The target is a DUF1801 domain-containing protein from Pedobacter.

Target sequence: METATVYTANNGSPAAFKAVIHRLNELCRQKLKGYDEGICYGMPAYKRNGVPELAFDFRDNCLKLYVMKHDLLNRFRQQLRGLSIGKGCIWFTRPEDLDFDVIGHILDTICGSSRTAH

Starting minibinder sequence: SEEEEERERRISDLQPMLKLYRAAIRVLERRLERRIRRGDSEEAIEEAREELEEHRRDFRELKRELRALQ

This is the structural model for those sequences.
Amino acid sequence: METATVYTANNGSPAAFKAVIHRLNELCRQKLKGYDEGICYGMPAYKRNGVPELAFDFRDNCLKLYVMKHDLLNRFRQQLRGLSIGKGCIWFTRPEDLDFDVIGHILDTICGSSRTAH
Amino acid sequence: SEEEEERERRISDLQPMLKLYRAAIRVLERRLERRIRRGDSEEAIEEAREELEEHRRDFRELKRELRALQ
């Protein structure tokens, strides 16, 4: 009776998302060296020389990660299977769905994509 | 409906992206203006122009996608 099991599946709690958002910020600070942390339109954002390149928003028990170089996410479609992915946006409805190894590689790619900005 | 809910979700994802691009473009426009005004090298001015045009192109693509959903 998988239907009853589906209805009892765990949703992420606000406390669990708080911990994951904290880790996300730590990883961003580690990977996005030289970026400035700030707020853009009410969202935490990471900027390179004033230009936002990453932002995230937690609302209604859902974490959305916005990557400005939206085509970069196409390179990670396989590792992000099972998630809701829009144009440049990854939607996480459960904190355990955040794979910090995959996110770390996305952040590395963001940094690498702007190397000519010297 | 389910189709309408999916459309609204996609719109809700695109609107913050467009705002972020607008902020980026504003910064990049001012940077280009400063480099021209200071008489920076042609290489530095072209670098700023190329980055601005890249963001403007991406912004237009996202605007077209949003328009198609509305």

Every structure here is computed, and every effect comes from comparing predicted interfaces, not from measurement.

The first step, L20T/E47F, is predicted to diminish binding sharply, so the starting design remains the baseline. Binder Leu20, on helix 1, lies against target Met43, Pro52, Ala55, Tyr66 and Met68, while binder Glu47 only grazes target Thr116. The variant cannot be placed reliably, so its contacts are unknown. A small, polar threonine probably suits this hydrophobic patch poorly, though the two mutations are not separated.

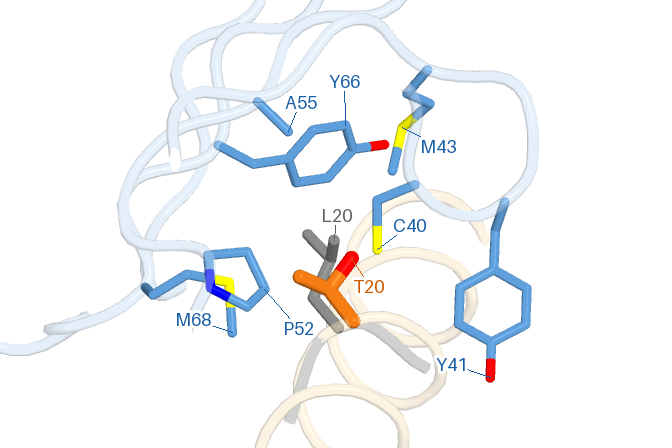
L20T, with the old side chain in gray, the new one in orange and target residues, including Met43, Tyr66 and Met68, in blue. Here and below, any dashes link polar atoms that lie close in one sampled model; a bond that most other predictions lack is treated as absent in the text.

With L14Y/E61N, predicted binding is essentially unchanged, and the baseline stays. Binder Tyr14 rests on target Lys87 as the leucine does, and binder Asn61 gives up only a faint contact with target His70. Either a leucine or an aromatic ring can apparently lie along the lysine's hydrocarbon stem.

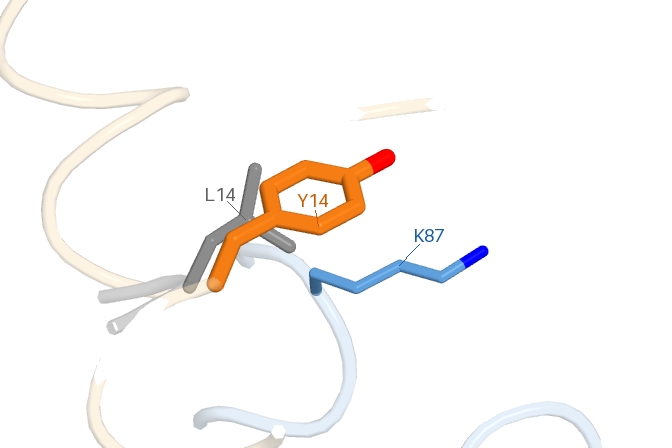
L14Y beside target Lys87.

The L20H/Y21A variant is predicted to bind much more weakly and is dropped. Binder His20 meets target Cys40, Tyr41, Met43 and Met68, but leaves Pro52, Ala55 and Tyr66. Binder Ala21 loses the tyrosine's packing and backbone hydrogen bond with target Met68. A polar imidazole may be a poor substitute for leucine on this surface, although both mutations remove contacts.

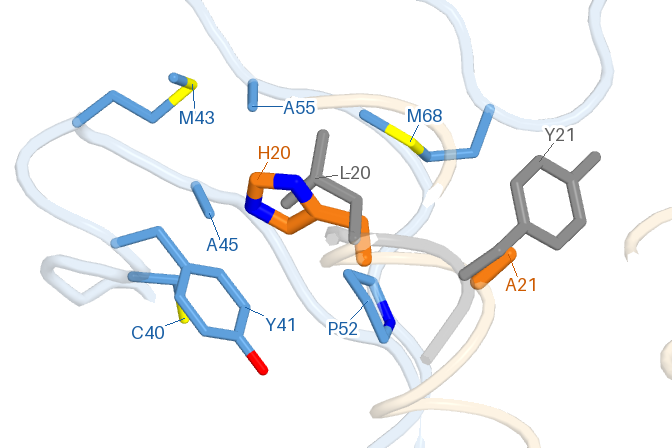
L20H/Y21A among target residues including Cys40, Tyr41, Met43 and Met68.

E2P/Y21N leaves predicted binding about level and is not adopted. Binder position 2 has no lasting contact in either form. Binder Asn21 still touches target Met68, without the hydrogen bond, and binder Met17 gains target Gly88. This suggests that the ring and hydrogen bond of binder Tyr21 are dispensable.

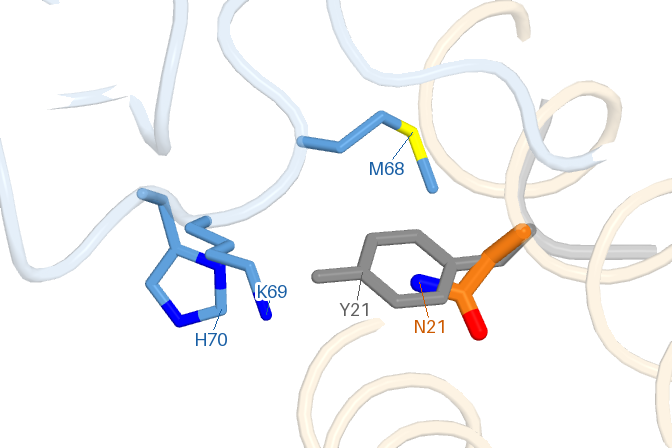
Y21N near target Met68, Lys69 and His70.

P16L/A24W is predicted to diminish binding, and the baseline holds. Binder Leu16 keeps target Met43 but trades Tyr66 for Tyr41. Where binder Ala24 sits on target Pro52, tryptophan hydrogen-bonds to that residue's backbone and reaches target Tyr66, Val67 and Met68. The binder shifts, and its Arg9 and Asp13 leave target Trp91, so the added bulk may be accommodated at the expense of existing packing.

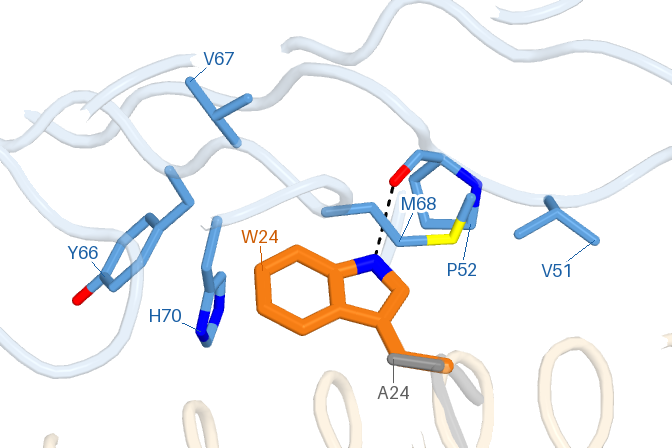
A24W near target Pro52, Tyr66, Val67 and Met68, with the old binder laid onto the new pose.

For M17W/A24V, the prediction is much weaker binding, and neither mutation is kept. Binder Trp17 retains the methionine's contacts with target Tyr66 and Met68, adds Val67, Lys87 and Gly88, and hydrogen-bonds to the Lys87 backbone. Binder Val24 touches target Val51 as well as Pro52. However, the binder moves, losing its Arg31 hydrogen bond to target Asn49 and its Glu65 salt bridge to target Lys87. Larger side chains again seem to unseat it.

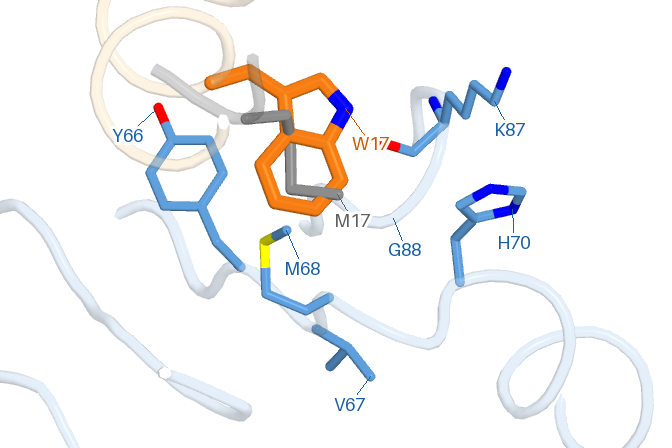
M17W with target Tyr66, Val67, Met68, His70, Lys87 and Gly88.

D13G/Y21A is predicted to boost binding and becomes the baseline. Binder Asp13 forms a salt bridge with target Lys64 and lies against Cys89 and Trp91, whereas glycine only skims the surface. Binder Ala21 likewise keeps just a trace of the tyrosine's contact with target Met68. The gains come nearby: binder Leu14 reaches target Gly86, and binder Met17 reaches target His70 and Gly88. Smaller side chains may let the helix settle more snugly, but neither mutation can be credited alone.

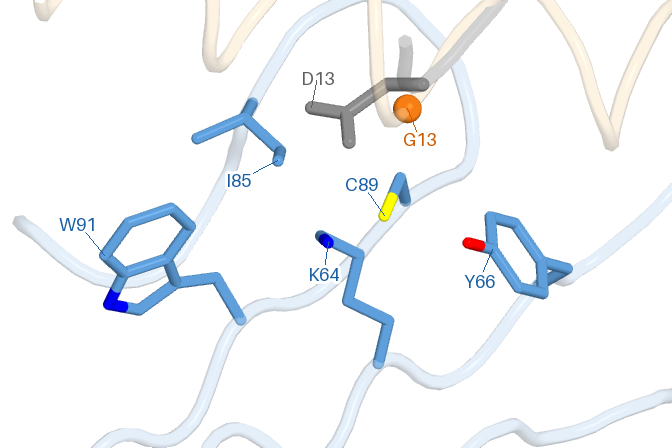
D13G facing target Lys64, Tyr66, Ile85, Cys89 and Trp91.

On this baseline, R10N/A24M is predicted to diminish binding greatly and is discarded. Binder position 10 makes only glancing contacts before and after. Binder Met24 extends beyond target Pro52 to Val51 and Met68, while binder Leu14 loses target Gly86 and binder Met17 loses target Val67. As with tryptophan and valine, position 24 may lack room for more than alanine.

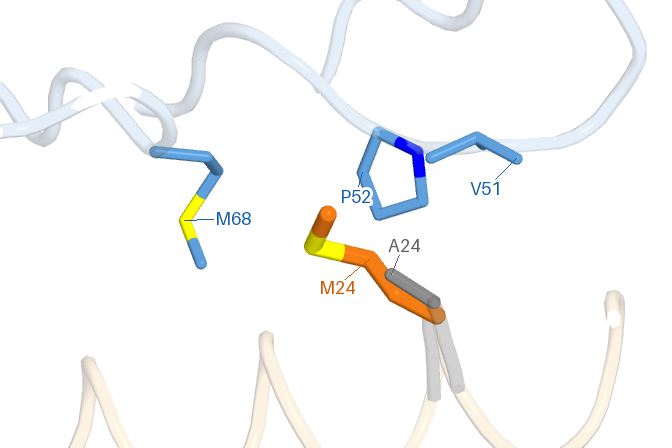
A24M against target Val51, Pro52 and Met68.

The step E50D/E51A makes no appreciable difference to predicted binding and is not carried forward. Neither of these binder helix 2 positions holds a contact with the target before or after, which fits the neutral result.

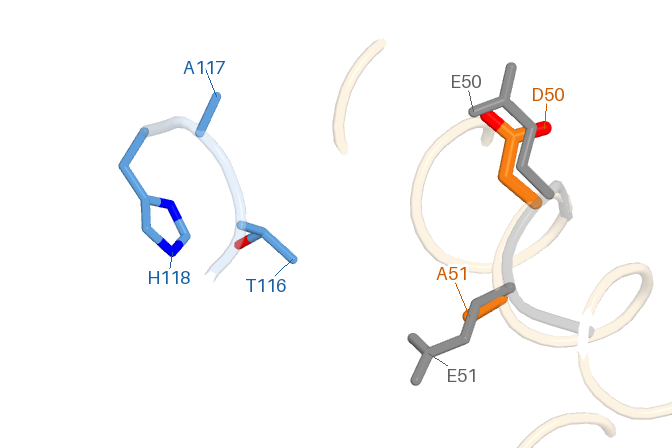
E50D/E51A with target Thr116, Ala117 and His118.

With L20V/R31K, the binder is predicted to bind more weakly, so the baseline stands. Binder Val20 keeps target Cys40 and Met68 and picks up Pro52, but loses Met43, Ala55 and Tyr66. Binder Lys31 lacks the arginine's hydrogen bond to the backbone of target Asn49. Both replacements have less reach, and either loss could account for the result.

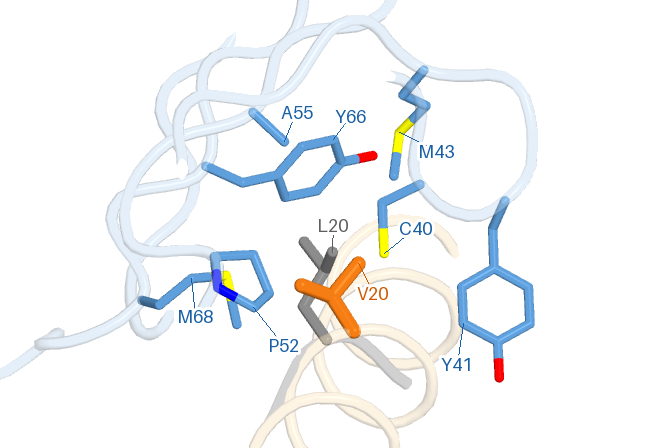
L20V among target residues including Cys40, Met43, Pro52, Tyr66 and Met68.

D58H/E65W is predicted to diminish binding substantially and is set aside. Binder His58 removes a negative charge near target Asp71, which in principle should help. Binder Trp65 still leans on target Lys87 but cannot form the glutamate's salt bridge, and binder Met17 loses target His70. The missing charge pair and disturbed packing plausibly outweigh any relief from repulsion.

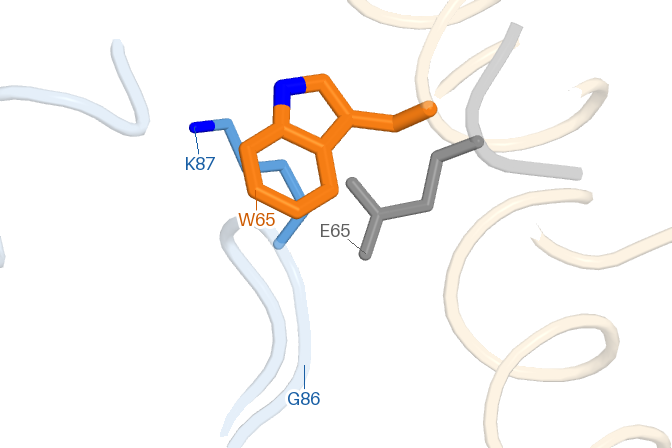
E65W beside target Gly86 and Lys87.

Far weaker binding is predicted for M17V/A21I, which is not retained. Binder Met17 spans target Tyr66, Val67, Met68, His70 and Gly88, while valine reaches only Tyr66. Binder Ile21 hardly meets target Met68, just like the alanine. The likeliest cause is that a short, branched side chain cannot cover the surface that a long, flexible methionine does.

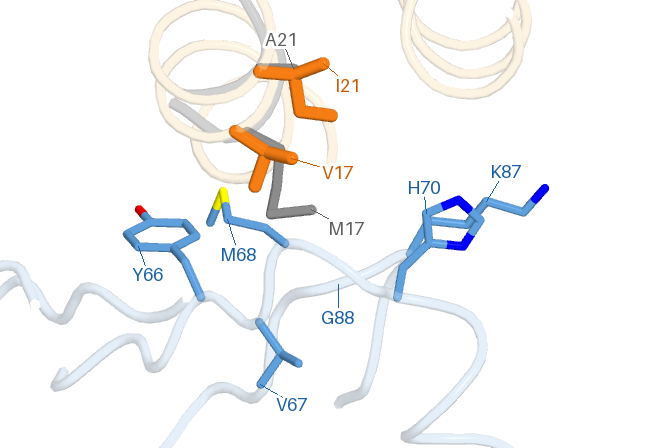
M17V/A21I with target Tyr66, Val67, Met68, His70, Lys87 and Gly88.

The R38L/E65D variant is predicted to bind more tightly and takes over as the baseline. Binder position 38 has no persistent target contact either way. Binder Asp65 keeps the salt bridge to target Lys87 without the glutamate's packing. Binder Asp58 gains a hydrogen bond to target His70, and binder Glu61 no longer sits near the like charge of target Asp71. Helix 2 may thus find a better polar fit, though a contribution from R38L cannot be excluded.

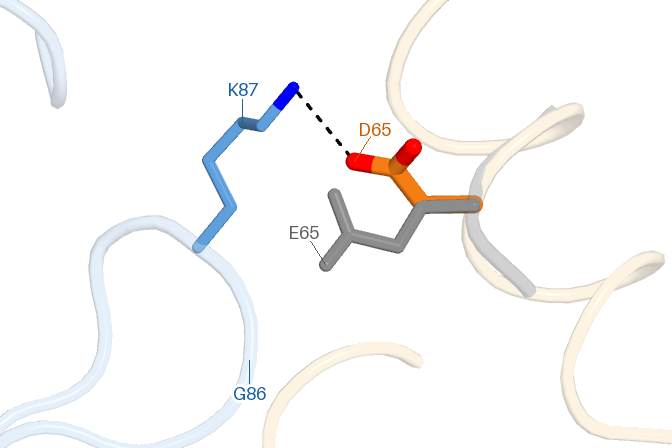
E65D beside target Gly86 and Lys87.

R10I/A21M is predicted to diminish binding markedly, leaving the baseline in place. Binder Ile10 swaps a faint contact with target Gly86 for one with Trp91, and binder Met21 presses on target Met68 more fully than alanine. Meanwhile, binder Ser12 loses its hydrogen bond to target Lys64, and binder Leu14 leaves target Gly86 and Lys87. The local gain seems not to repay these losses along the helix.

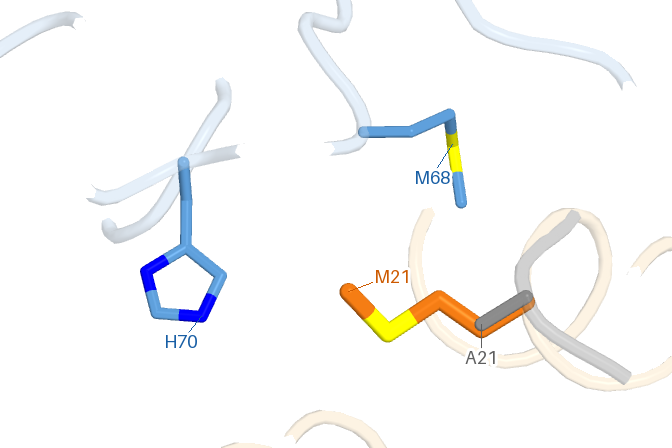
A21M near target Met68 and His70.

With R31K/D65R, predicted binding is far weaker, and both mutations are dropped. In the baseline, binder Arg31 hydrogen-bonds to the backbone of target Asn49, and binder Asp65 pairs with target Lys87. No trustworthy arrangement emerges for the variant. Placing a positive arginine opposite that lysine is a plausible cause, though R31K also appears in an earlier losing step.

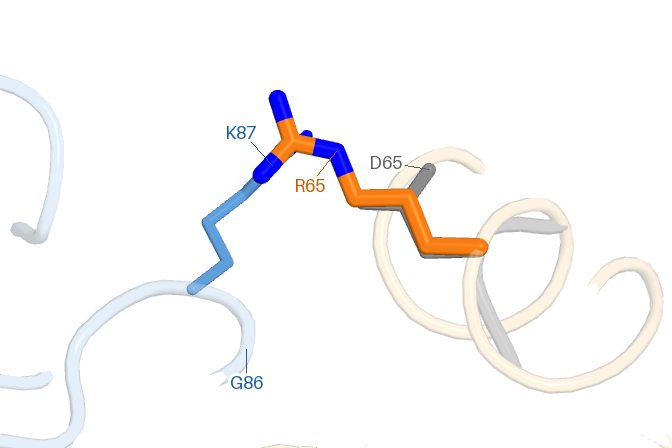
D65R near target Gly86 and Lys87, with the variant laid onto the earlier design's pose.

V27Y/D65E is predicted to diminish binding and is not kept. Binder Tyr27 retains the valine's contacts with target Gly50 and Val51 and adds packing and a backbone hydrogen bond at Asn49. Binder Glu65 touches target Lys87, this time without a salt bridge, and binder Leu20 trades target Ala55 and Tyr66 for Pro52. Since glutamate forms that bridge in earlier baselines, the tyrosine may be altering the fit from a distance.

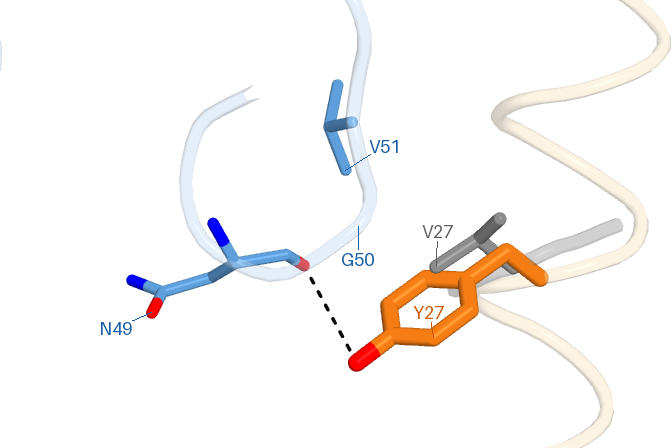
V27Y against target Asn49, Gly50 and Val51.

The R10Q/L62Y variant is predicted to bind much more weakly, so the baseline is unchanged. Binder Gln10 hydrogen-bonds to the backbone of target Ile85, where arginine only brushes Gly86. Binder Tyr62 keeps the leucine's contact with target Lys87, adds His70 and hydrogen-bonds to the Met68 backbone. Yet binder Ser12 loses target Lys64, and binder Leu14 loses target Gly86 and Lys87, suggesting that the new bonds displace more useful contacts.

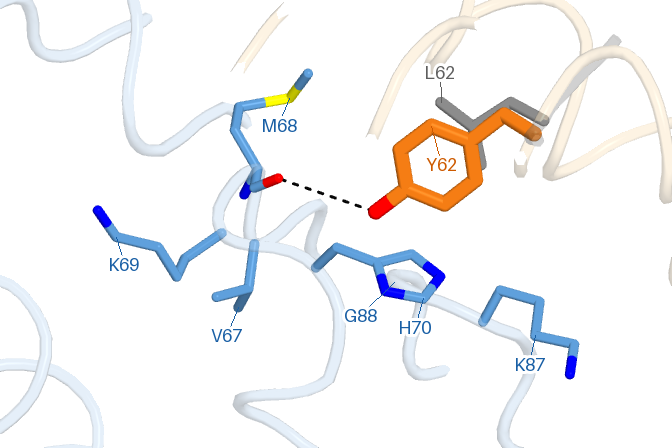
L62Y with target residues including Met68, His70 and Lys87.

Weaker binding is predicted for G13P/P16I, which is left behind. Binder Pro13 lies against target Lys64, Cys89 and Trp91, where glycine makes little contact, and binder Ile16 touches target Met43 in addition to Tyr66. In exchange, binder Arg9 leaves target Trp91 and binder Ser12 loses its bond to target Lys64. Proline is rigid and lacks a backbone hydrogen-bond donor, so moving it may reshape this stretch of helix.

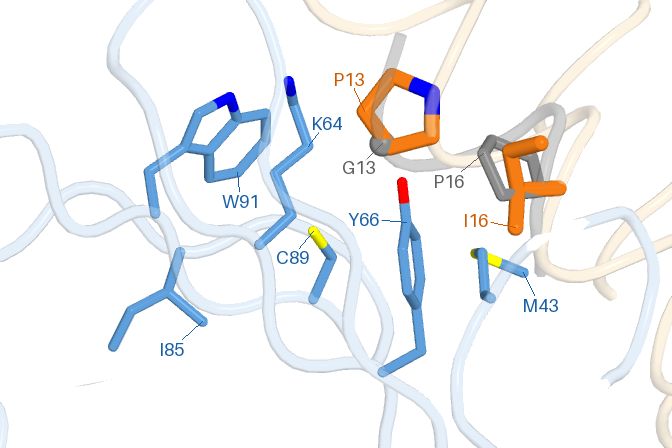
G13P/P16I facing target Met43, Lys64, Tyr66, Ile85, Cys89 and Trp91.

R9K/M17Q is predicted to diminish binding steeply and is not adopted. Binder Lys9 stays on target Trp91 and adds a hydrogen bond to Ser84. Binder Gln17 hydrogen-bonds to the backbone of target Lys87 but keeps only Tyr66 of the methionine's packing partners. Glutamine is about as long as methionine, so position 17 appears to need nonpolar character as well as reach, although R9K may contribute.

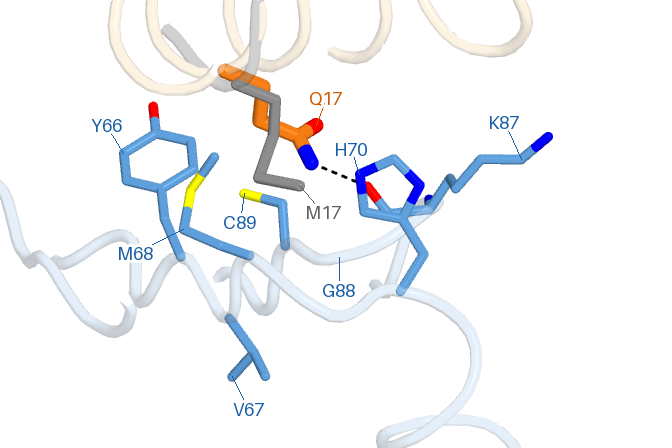
M17Q among target residues including Tyr66, Met68, His70 and Lys87.

The best design overall carries D13G/Y21A/R38L/E65D. It is predicted to bind far more tightly than the starting design, and its interface is modelled with confidence.

Final sequence: SEEEEERERRISGLQPMLKLARAAIRVLERRLERRIRLGDSEEAIEEAREELEEHRRDFRELKRDLRALQ

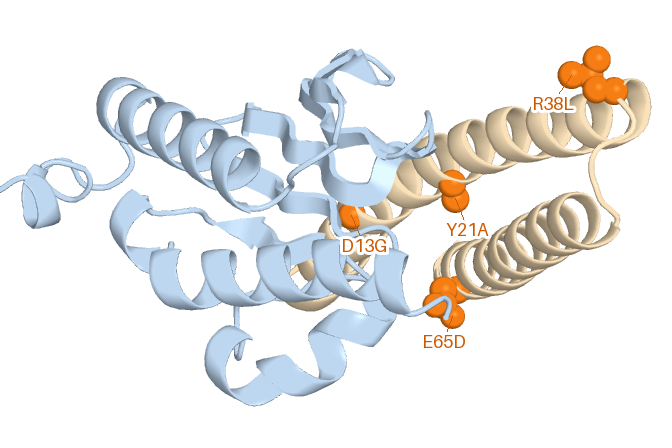
The whole final complex, with the target in pale blue, the binder in pale orange and the side chains that differ from the start as orange spheres.

The predictions favor a hydrophobic center on binder helix 1: a long, flexible Met17 across target Tyr66, Val67, Met68, His70 and Gly88, and Leu20 on target Met43, Ala55, Tyr66 and Met68. Around these they favor small binder residues, namely Gly13, Ala21 and Ala24. Toward one end, binder Arg9 rests on target Trp91, binder Ser12 bonds to target Lys64 and binder Leu14 covers target Gly86 and Lys87. Toward the other, binder Val27 and Leu28 meet target Val51, and binder Arg31 bonds to the backbone of target Asn49. On helix 2, they favor acidic residues, with binder Asp58 facing target His70 and binder Asp65 facing target Lys87, which binder Leu62 also touches.

Because the mutations come in pairs, these preferences are inferences. The predictions argue against shorter or polar side chains at binder positions 17 and 20, bulk at 24 and loss of the negative charge at 65. They also disfavor new contacts that come at the cost of the existing fit along helix 1.